# A nanobody against a polysaccharide export protein

The starting design was a 118-residue nanobody, modelled with all three CDR loops and part of its framework against a polysaccharide export outer membrane protein from Gammaproteobacteria incertae sedis.

Target sequence: MHYLKLTILFAATLILTACSPGMKMDKNIYDGDMSDTILITPDLVKKLNVNHKNNPIYKVGRQDVLSVKVWGDEGLSAVNDNKNANQKVDDLIVQNSGEIFYPYIGNIKVIGKSIEQIRILLTQKLSKYITNPQISVSVSQYHSKRVHIMGEVRRPKTYVITNVPMSLLDATLLGGIDNATADTQQIYVIRRFKKDKPKIYQFNGEFADTMLLAGQFYLKPNDVVFIAPAGVASWNRVISNILPSANLKAATN

Starting nanobody: ELQLVESGGGLVQAGGSLTVSCAASGRTSSIVAMGWSRQAPGKERELVAVITDGGRTYYADTVKGRFTISRDNAKNTLYLQMNSLKPEDTAMYYCAAYVDGPVGSIYWGQGTQVTVSG

The predicted pose of the binder on its target:
């Protein structure tokens, strides 16, 4: 009985994964044993937060859209089709190269930089054309930082991270845990660092104090939040055996 | 645009009770959860209580058994009933709303002061 139910559930999970478009199996994970699962505890959260960072600085990524406003003397207006130096340049898309195109300056590498670093860089480059340029940079559209919520949730989908950090609790509230079908003791965050073996964090959300601890565990770009269905004793082993190396976007994918 | 306005804060003696409320207006149909956080002077903001659109509630250990979160969906109003108040409950209390949309968002109110004397 026990092995048959586990076998059927594993086969159903595999079939759903195989039938779902858009998710890739990544074989950079060679061994998905229980020793690779990290419990989210107060001590872990304290350790992860020691370098920061209730307010991490946003770093611009591919497909983000920037807006630049420049104030200064008449230099740029003479170069930029005789318009006034007080210009707003909208819809500066961060290209796949990591660059934006800024008129008269050309391509500027902005990927991985903060808004302040980009402002400084543009000030430096625009000083050739404008006396004492005053520059404001903002992100008008956020696209580059995404997290994925899947499993036993009412609203499975991809969420965009902005300059406001997103915690695991925030993700579970946005996704809406399906309490009738979910095993709240098995909430997983699957995190990949480049080509390295993914880390699988496990969170036990059964009790109120542990659920609020999830409010101190911050998500990173490309994290997958998986809320396991009830009836499987340990999903971390199943997840590890079927995970692609970097691209688990949905359990059904 | 979603707006959150807290009210009901004030001065109360230790051991007393107080109810704070948060009225949501604007685009309220996409709210999937609401909660209360608090910030005492010189301390970081801490989560106090959360209620989901399914009615499930979560409480910080420091308030469990003393505080009750509830929501009136017809009035789009969030409540926090605070009983057996202690001086350490003194803080600015903030309402939060979790909004589902193309970009998941968390909205905050401006806060209401709760002061517990004694």
């Amino acid at each position: 009985m026990h092995y048959l139910k586990l076998t059927i559930l594993f086969a159903a999970t595999l079939i759903l994964t195989a039938c779902s478009p858009g998710m890739k199996m990544d074989k950079n994970i060679y061994d998905g044993d229980m020793s690779d699962t990290i419990l989210i505890t107060p001590d872990l959260v304290k350790k992860l937060n020691v370098n920061h960072k209730n307010n991490p600085i946003y770093k611009v990524g591919r497909q983000d859209v920037l807006s630049v406003k420049v104030w200064g003397d008449e230099g740029l207006s003479a170069v930029n089709d005789n318009k006034n130096a007080n210009q707003k340049v909208d819809d500066l898309i961060v290209q796949n190269s990591g660059e934006i195109f800024y008129p008269y300056i050309g391509n500027i590498k902005v990927i991985g930089k903060s808004i302040e670093q980009i402002r400084i860089l543009l000030t430096q480059k625009l000083s050739k054309y404008i006396t004492n340029p005053q520059i404001s940079v903002s992100v008008s559209q956020y696209h580059s930082k995404r997290v994925h919520i899947m499993g036993e949730v009412r609203r499975p989908k991809t969420y965009v991270i902005t300059n406001v950090p997103m915690s695991l609790l925030d993700a579970t509230l946005l996704g809406g845990i399906d309490n009738a079908t979910a095993d709240t003791q098995q909430i997983y965050v699957i995190r990949r660092f480049k080509k390295d073996k993914p880390k699988i964090y496990q969170f036990n959300g059964e009790f109120a104090d542990t659920m609020l601890l999830a409010g101190q565990f911050y998500l990173k770009p490309n994290d997958v939040v998986f809320i396991a269905p009830a009836g499987v004793a340990s999903w971390n082993r199943v997840i590890s055996n079927i995970l692609p190396s970097a691209n688990l976007k949905a359990a059904t994918n | 645009e979603l707006q959150l306005v807290e009210s009901g804060g004030g001065l109360v003696q230790a051991g007393g009770s107080l109810t704070v409320s948060c009225a949501a207006s604007g685009r309220t149909s996409s709210i999937v959860a609401m909660g209360w956080s608090r910030q005492a002077p010189g301390k970081e903001r801490e989560l106090v209580a959360v209620i989901t659109d399914g009615g499930r509630t979560y409480y910080a250990d420091t308030v469990k058994g003393r505080f009750t979160i509830s929501r009136d969906n017809a009035k789009n109003t969030l409540y926090l009933q605070m009983n057996s108040l202690k001086p350490e409950d003194t803080a600015m209390y903030y309402c939060a709303a979790y909004v589902d949309g193309p970009v998941g968002s968390i909205y905050w109110g401006q806060g209401t002061q709760v002061t517990v004397s004694g």

Every structure here was computed, and every effect on binding reflects how a prediction model judged the interface, with nothing measured. Residues are numbered sequentially along each chain, without an antibody scheme.

The binder's Ala33, Val50 and Tyr98 gathered around Leu173 on a target helix. Nearby, its Asp53 and Asp100 faced a basic patch formed by the target's Arg154, Arg155 and Lys157. Each mutant was built on the running best, initially this design.

## The helix and its surroundings

The first mutant combined Ala33→Phe, Asp53→Tyr and Gly101→Gln. Ala33 had rested on target Leu173, Asp53 had formed salt bridges with Arg154 and Arg155, and Gly101 had made a backbone hydrogen bond to Lys157. The mutant ranked far lower, and the model could not place it reliably. Lost charge pairing or crowding at the helix could be responsible.

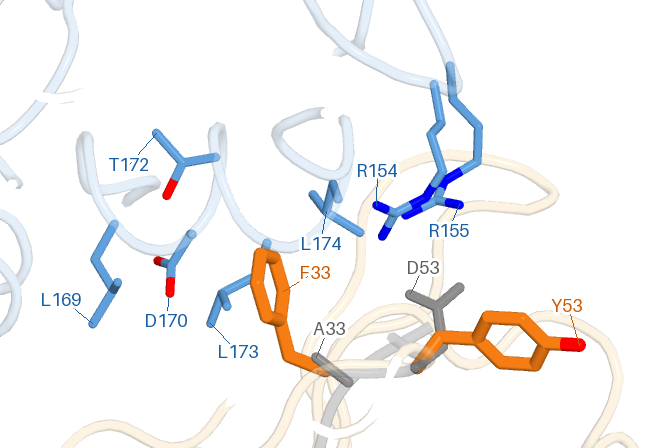
Asp53→Tyr and Ala33→Phe overlaid on the earlier pose, with old side chains gray, new ones orange, and target residues including Arg154, Arg155 and Leu173 blue. Throughout, dashed lines are the polar contacts of just the one model drawn; the discussion ignores those that don't recur across predictions.

Next came Tyr58→Asp, Gly101→Lys and Gly104→Pro. Tyr58 had leaned on target Met211, Gly101 had bonded to Lys157, and Gly104 had grazed Tyr159 and Leu174. The combination was predicted to be severely damaging, with no dependable pose. Aspartate is a poor partner for methionine, lysine might repel Lys157, and proline restricts the backbone, so any of them could have contributed.

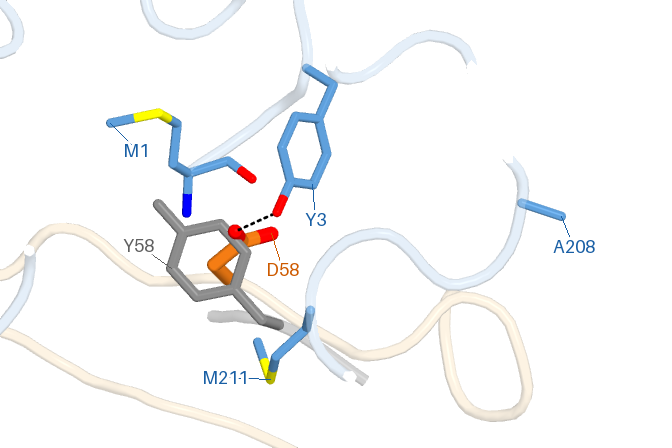
Tyr58→Asp near target Ala208 and Met211.

Val32→Tyr changed only the CDR1 residue lying against target Arg155. By the model, this mutant was much less likely to bind. Its position was uncertain, but a large ring may not fit where the compact valine sat.

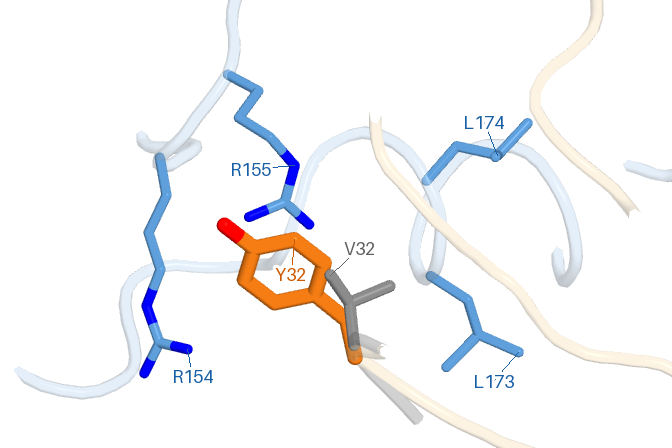
Val32→Tyr among target Arg154, Arg155, Leu173 and Leu174.

Val32→Ser, Tyr58→Ile and Ile106→Val altered side chains that had touched target Arg155, Met211 and Asp170, respectively. Together they were predicted to diminish binding sharply, and no convincing complex emerged. Each swap removed bulk, which may have loosened the packing in several places.

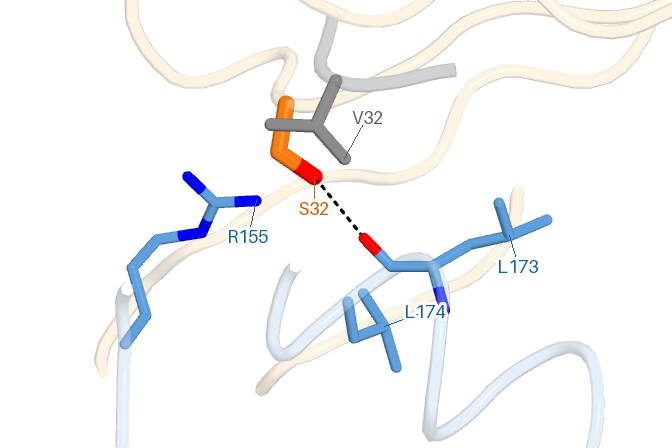
Val32→Ser beside target Arg155, Leu173 and Leu174.

Another mutant carried Tyr58→Trp, Gly104→Phe and Ile106→Ala. Tyr58 had met target Met211, Gly104 had skirted Tyr159 and Leu174, and Ile106 had pressed against Asp170. This design ranked far below the running best. With its placement unresolved, the added rings and the shortened side chain all remained possible causes.

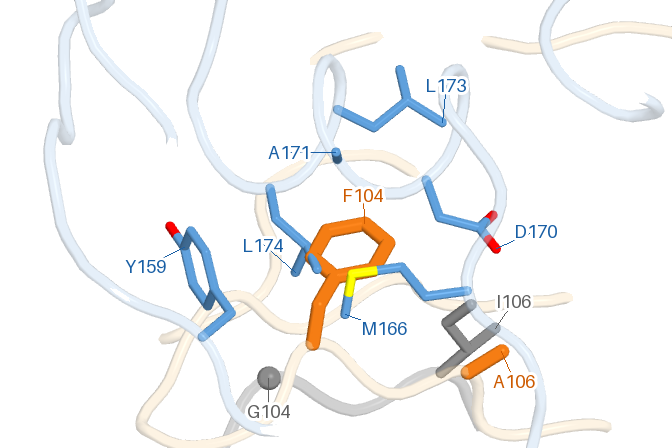
Gly104→Phe and Ile106→Ala on the earlier pose, near target Tyr159, Met166, Asp170 and Leu174.

## The basic patch

Val32→Gln, Asp53→Ile and Asp100→Thr replaced three binder residues in contact with target Arg155. Asp53 had also paired with Arg154, and Asp100 with Lys157. Predicted binding was greatly diminished, and the model found no reliable arrangement. Removing two negative charges opposite a positive surface is a plausible reason, although Val32 was lost too.

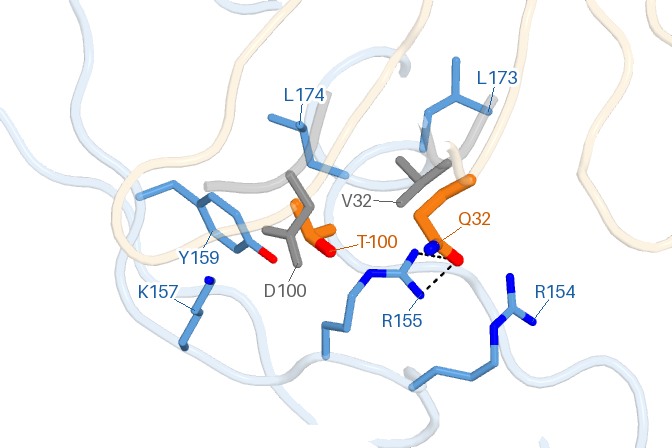
Asp100→Thr and Val32→Gln facing target Arg154, Arg155 and Lys157.

Gly54→Asp added a side chain in CDR2 where glycine had only brushed target Arg154. The swap was predicted to be advantageous and joined the running best. Asp54 formed a salt bridge with Arg154, suggesting that this arginine could use another acidic partner besides Asp53.

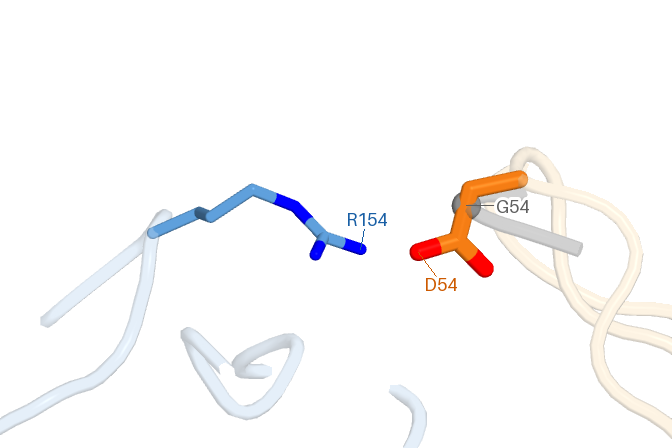
Gly54→Asp beside target Arg154.

On that background, Val32→Ser was made alone, at the contact with target Arg155. It ranked much lower and could not be positioned with confidence. Since both small, polar serine and large tyrosine had fared poorly as single swaps, this site probably depends on valine's size and nonpolar surface.

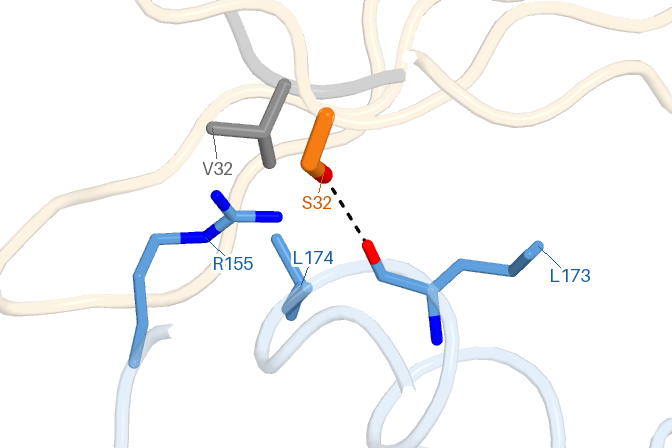
Val32→Ser with target Arg155, Leu173 and Leu174.

Val32→Asn came with Thr52→Ile and Gly104→Tyr. Val32 had sat against target Arg155, while Thr52 had lightly touched Leu173 and Gly104 had just reached Tyr159, Val160 and Leu174. The model judged this mutant far less likely to bind and gave no trustworthy pose. Losing valine may have been enough, so little could be inferred about the other swaps.

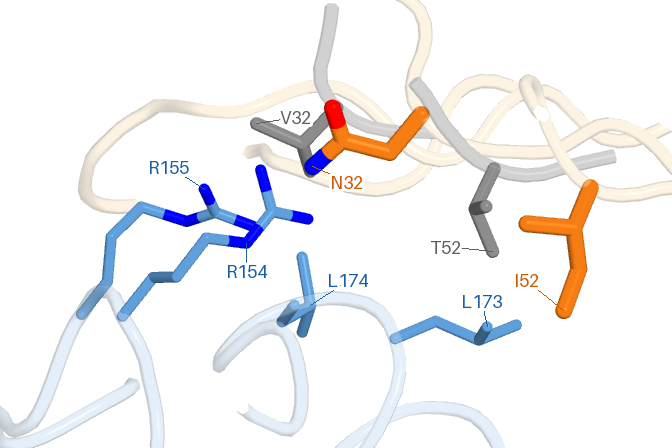
Val32→Asn and Thr52→Ile near target Arg154, Arg155, Leu173 and Leu174.

Asp100→Glu lengthened the CDR3 acid that had lain against target Arg155 and paired with Lys157. This was predicted to be highly damaging, leaving the binder's position in doubt. The charge was unchanged, so the extra methylene probably disturbed the placement of the carboxylate or the shape of the loop.

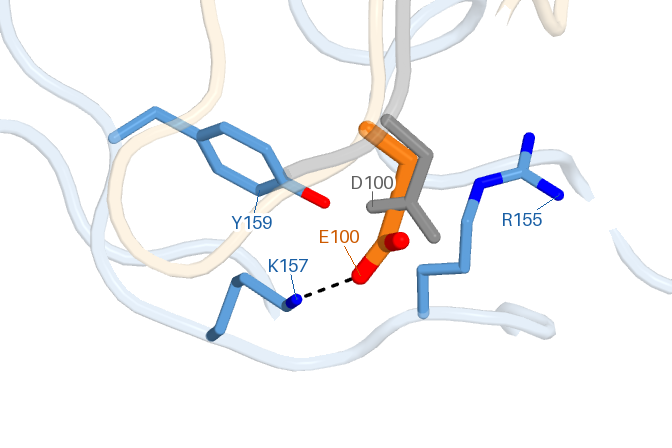
Asp100→Glu beside target Arg155, Lys157 and Tyr159.

## The strand and the hydrophobic surface

The next mutant joined Thr52→Asp, Gly101→Gln and Val103→Ala. Thr52 had grazed target Leu173, Gly101 by now only brushed Lys157 and Tyr159, and Val103 had rested on Val160 in the target's strand. It ranked higher and became the running best.

The new side chains explained little: Asp52 and Gln101 made only glancing contacts, and Ala103 still met Val160. Elsewhere, however, binder Pro102 gained a backbone-to-backbone hydrogen bond with Val160, and binder Ser105 settled against Leu174. Perhaps the smaller alanine let CDR3 approach the strand, though no swap was isolated.

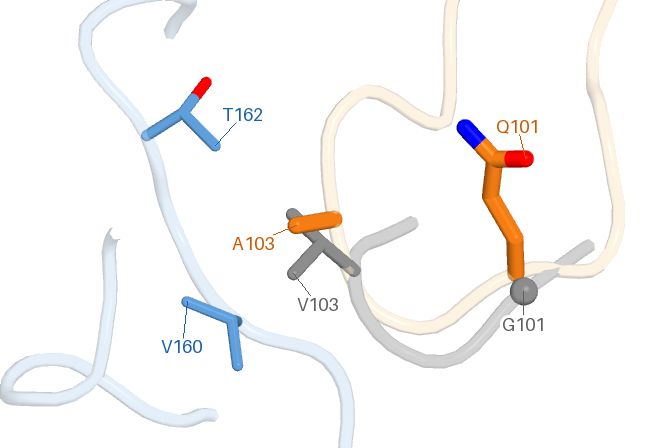
Val103→Ala and Gly101→Gln near target Val160 and Thr162, with the old binder overlaid on the new pose.

Asp54→Gly, Tyr58→Met and Gly104→Leu followed. Asp54 had paired with target Arg154, Tyr58 had covered Ala208, Met211 and Leu212, and Gly104 had scarcely reached Thr162. The set was predicted to boost binding, and all three swaps were carried forward.

The binder shifted on the target. Leu104 nestled against Met166, Asp170 and Leu174, Met58 lay on Leu169 and Met211, and Gly54 made a backbone hydrogen bond to Asn179. Binder Asp52 took up a salt bridge with Arg154, and binder Arg56 reached Ile177. In exchange, the binder's Leu47, Asp100 and Ser105 lost their packing on Leu212, Arg155 and Leu174, respectively. A likely reading is that aliphatic side chains suited this largely nonpolar surface, while Asp52 made up for the departed Asp54.

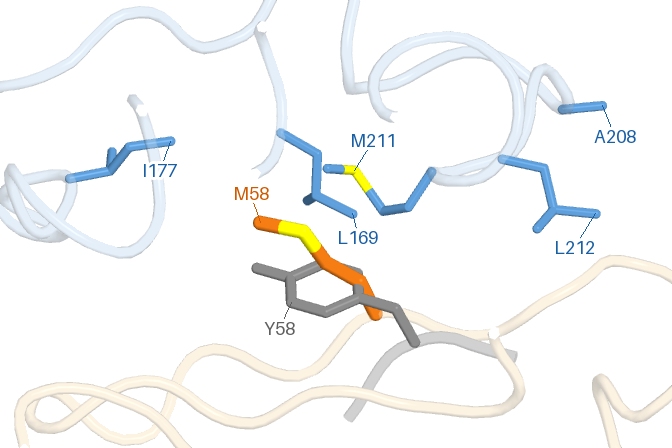
Tyr58→Met among target Leu169, Ile177, Ala208, Met211 and Leu212.

## The arginines and the neighbouring strand

Asp52→Ser replaced the acid now paired with target Arg154. The mutant ranked far lower, without a well-defined complex. Serine can form hydrogen bonds but is shorter and uncharged, which suggests that the salt bridge had become important.

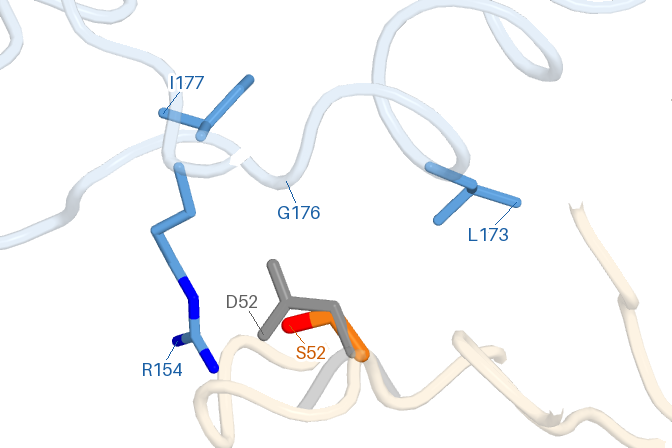
Asp52→Ser near target Arg154, Leu173, Gly176 and Ile177.

Asp52→Gly, Gln101→Gly and Pro102→Gly were then combined. Asp52 had bridged to target Arg154, Gln101 had skimmed Lys157 and Tyr159, and Pro102 had bonded to the backbone of Val160. By the model, binding became much less likely, and no pose was convincing. Besides removing a charge, the swaps may have left CDR3 too flexible to hold against the strand.

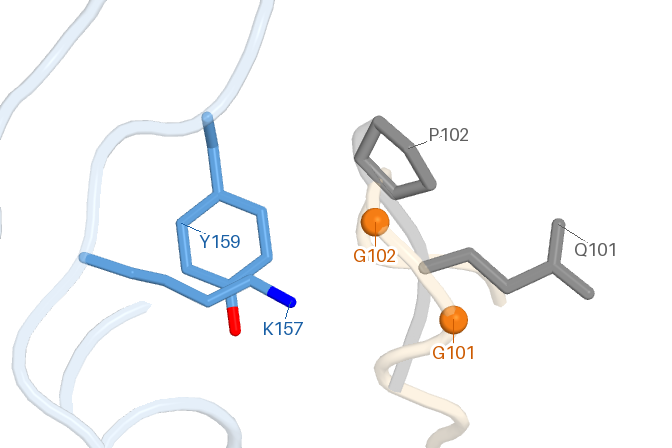
Pro102→Gly and Gln101→Gly on the earlier pose, beside target Lys157 and Tyr159.

Val32→Ser was also tried in the shifted interface, where valine touched both Arg155 and Leu174 of the target. It was predicted to be very damaging here as well, and the placement was unreliable. The gains elsewhere apparently could not replace this small nonpolar contact.

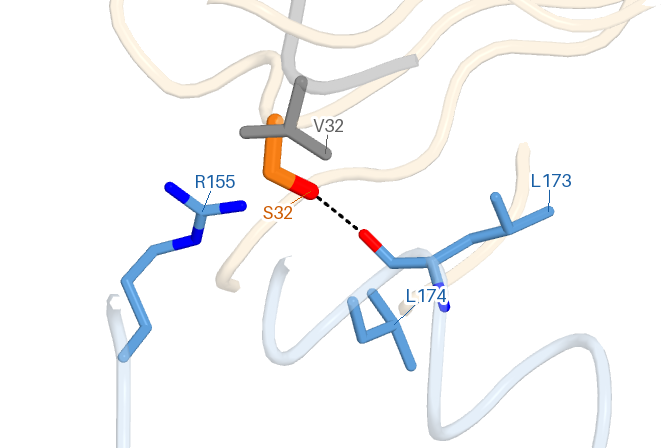
Val32→Ser next to target Arg155, Leu173 and Leu174.

A further mutant carried Arg56→Tyr, Tyr59→Ser and Asp100→Glu. Arg56 had lain on target Ile177 and hydrogen-bonded to Asn179, Tyr59 had brushed Met211, and Asp100 had paired with Lys157. The design ranked much lower.

Tyr56 kept the Ile177 contact but lost the bond to Asn179, while Ser59 still grazed Met211. Glu100 retained the salt bridge and added packing on Tyr159 and Leu174, yet the backbone bond between binder Pro102 and target Val160 disappeared. The lost hydrogen bonds may have outweighed the new packing, and a disturbed CDR3 would fit the earlier result for glutamate alone.

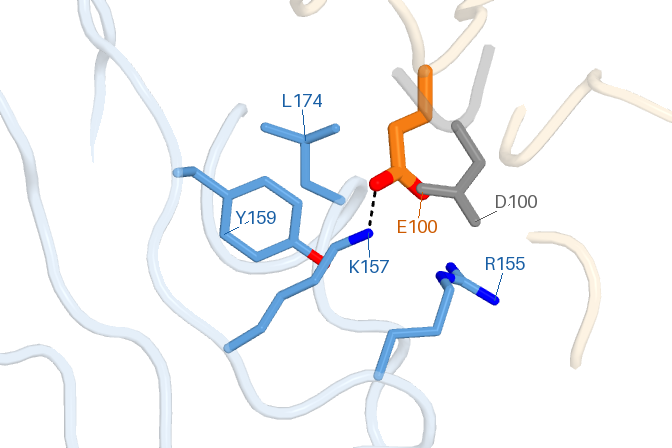
Asp100→Glu among target Arg155, Lys157, Tyr159 and Leu174.

Asp52→Gly, on its own, removed a side chain that had paired with target Arg154. It was predicted to diminish binding greatly, with no secure placement. The agreement with serine pointed to the missing carboxylate, and this swap alone could account for the result of the triple glycine mutant.

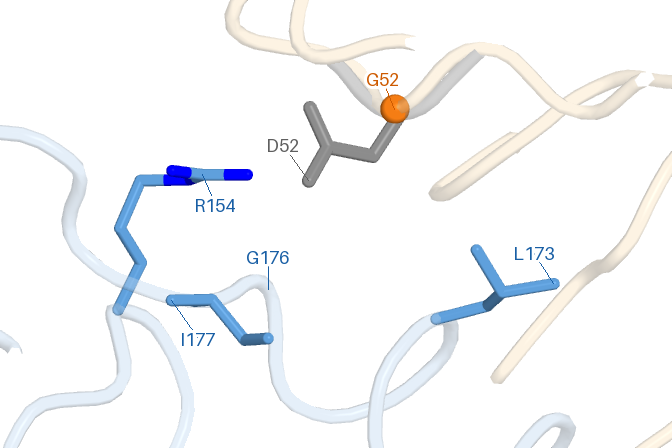
Asp52→Gly on the earlier pose, near target Arg154, Leu173, Gly176 and Ile177.

## The whole interface

The best design overall carried Thr52→Asp, Tyr58→Met, Gly101→Gln, Val103→Ala and Gly104→Leu, with position 54 back at glycine. It ranked far higher than the start, and its interface was predicted with confidence.

Best design: ELQLVESGGGLVQAGGSLTVSCAASGRTSSIVAMGWSRQAPGKERELVAVIDDGGRTMYADTVKGRFTISRDNAKNTLYLQMNSLKPEDTAMYYCAAYVDQPALSIYWGQGTQVTVSG

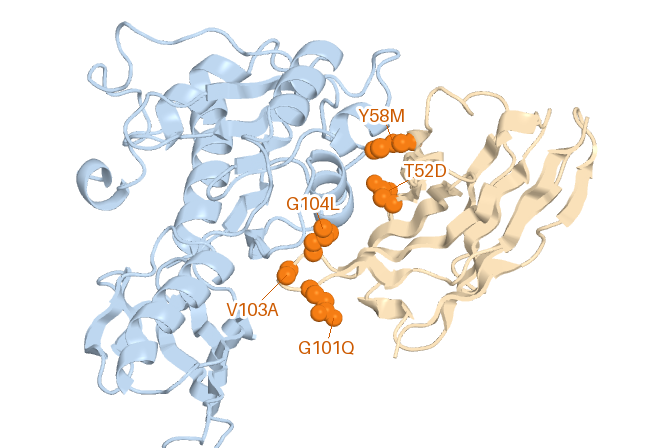
The final complex, with the target pale blue, the binder pale orange, and side chains that differ from the start as orange spheres.

Against this target, the predictions favored short acids facing the basic patch: binder Asp52 and Asp53 at the target's arginines, and Asp100 at Lys157. They also favored nonpolar cover around the helix. Binder Val32 lay against Arg155 and Leu174, while Ala33, Val50 and Tyr98 surrounded Leu173, with Tyr98 also hydrogen-bonding to Asp170. The binder's Met58 and Leu104 extended that cover, although they were only assessed as part of a set. Hydrogen bonds from binder Pro102 to target Val160, and from binder Gly54 and Arg56 to target Asn179, completed the interface.

The clearest things to avoid, by the model, were trading Val32 for a small polar or bulky aromatic residue, lengthening Asp100 to glutamate, and removing the acid at position 52 once it had paired with Arg154. Swaps seen only in low-ranking combinations remained open questions: Gly101→Gln appeared in one such mutant and also in the best design.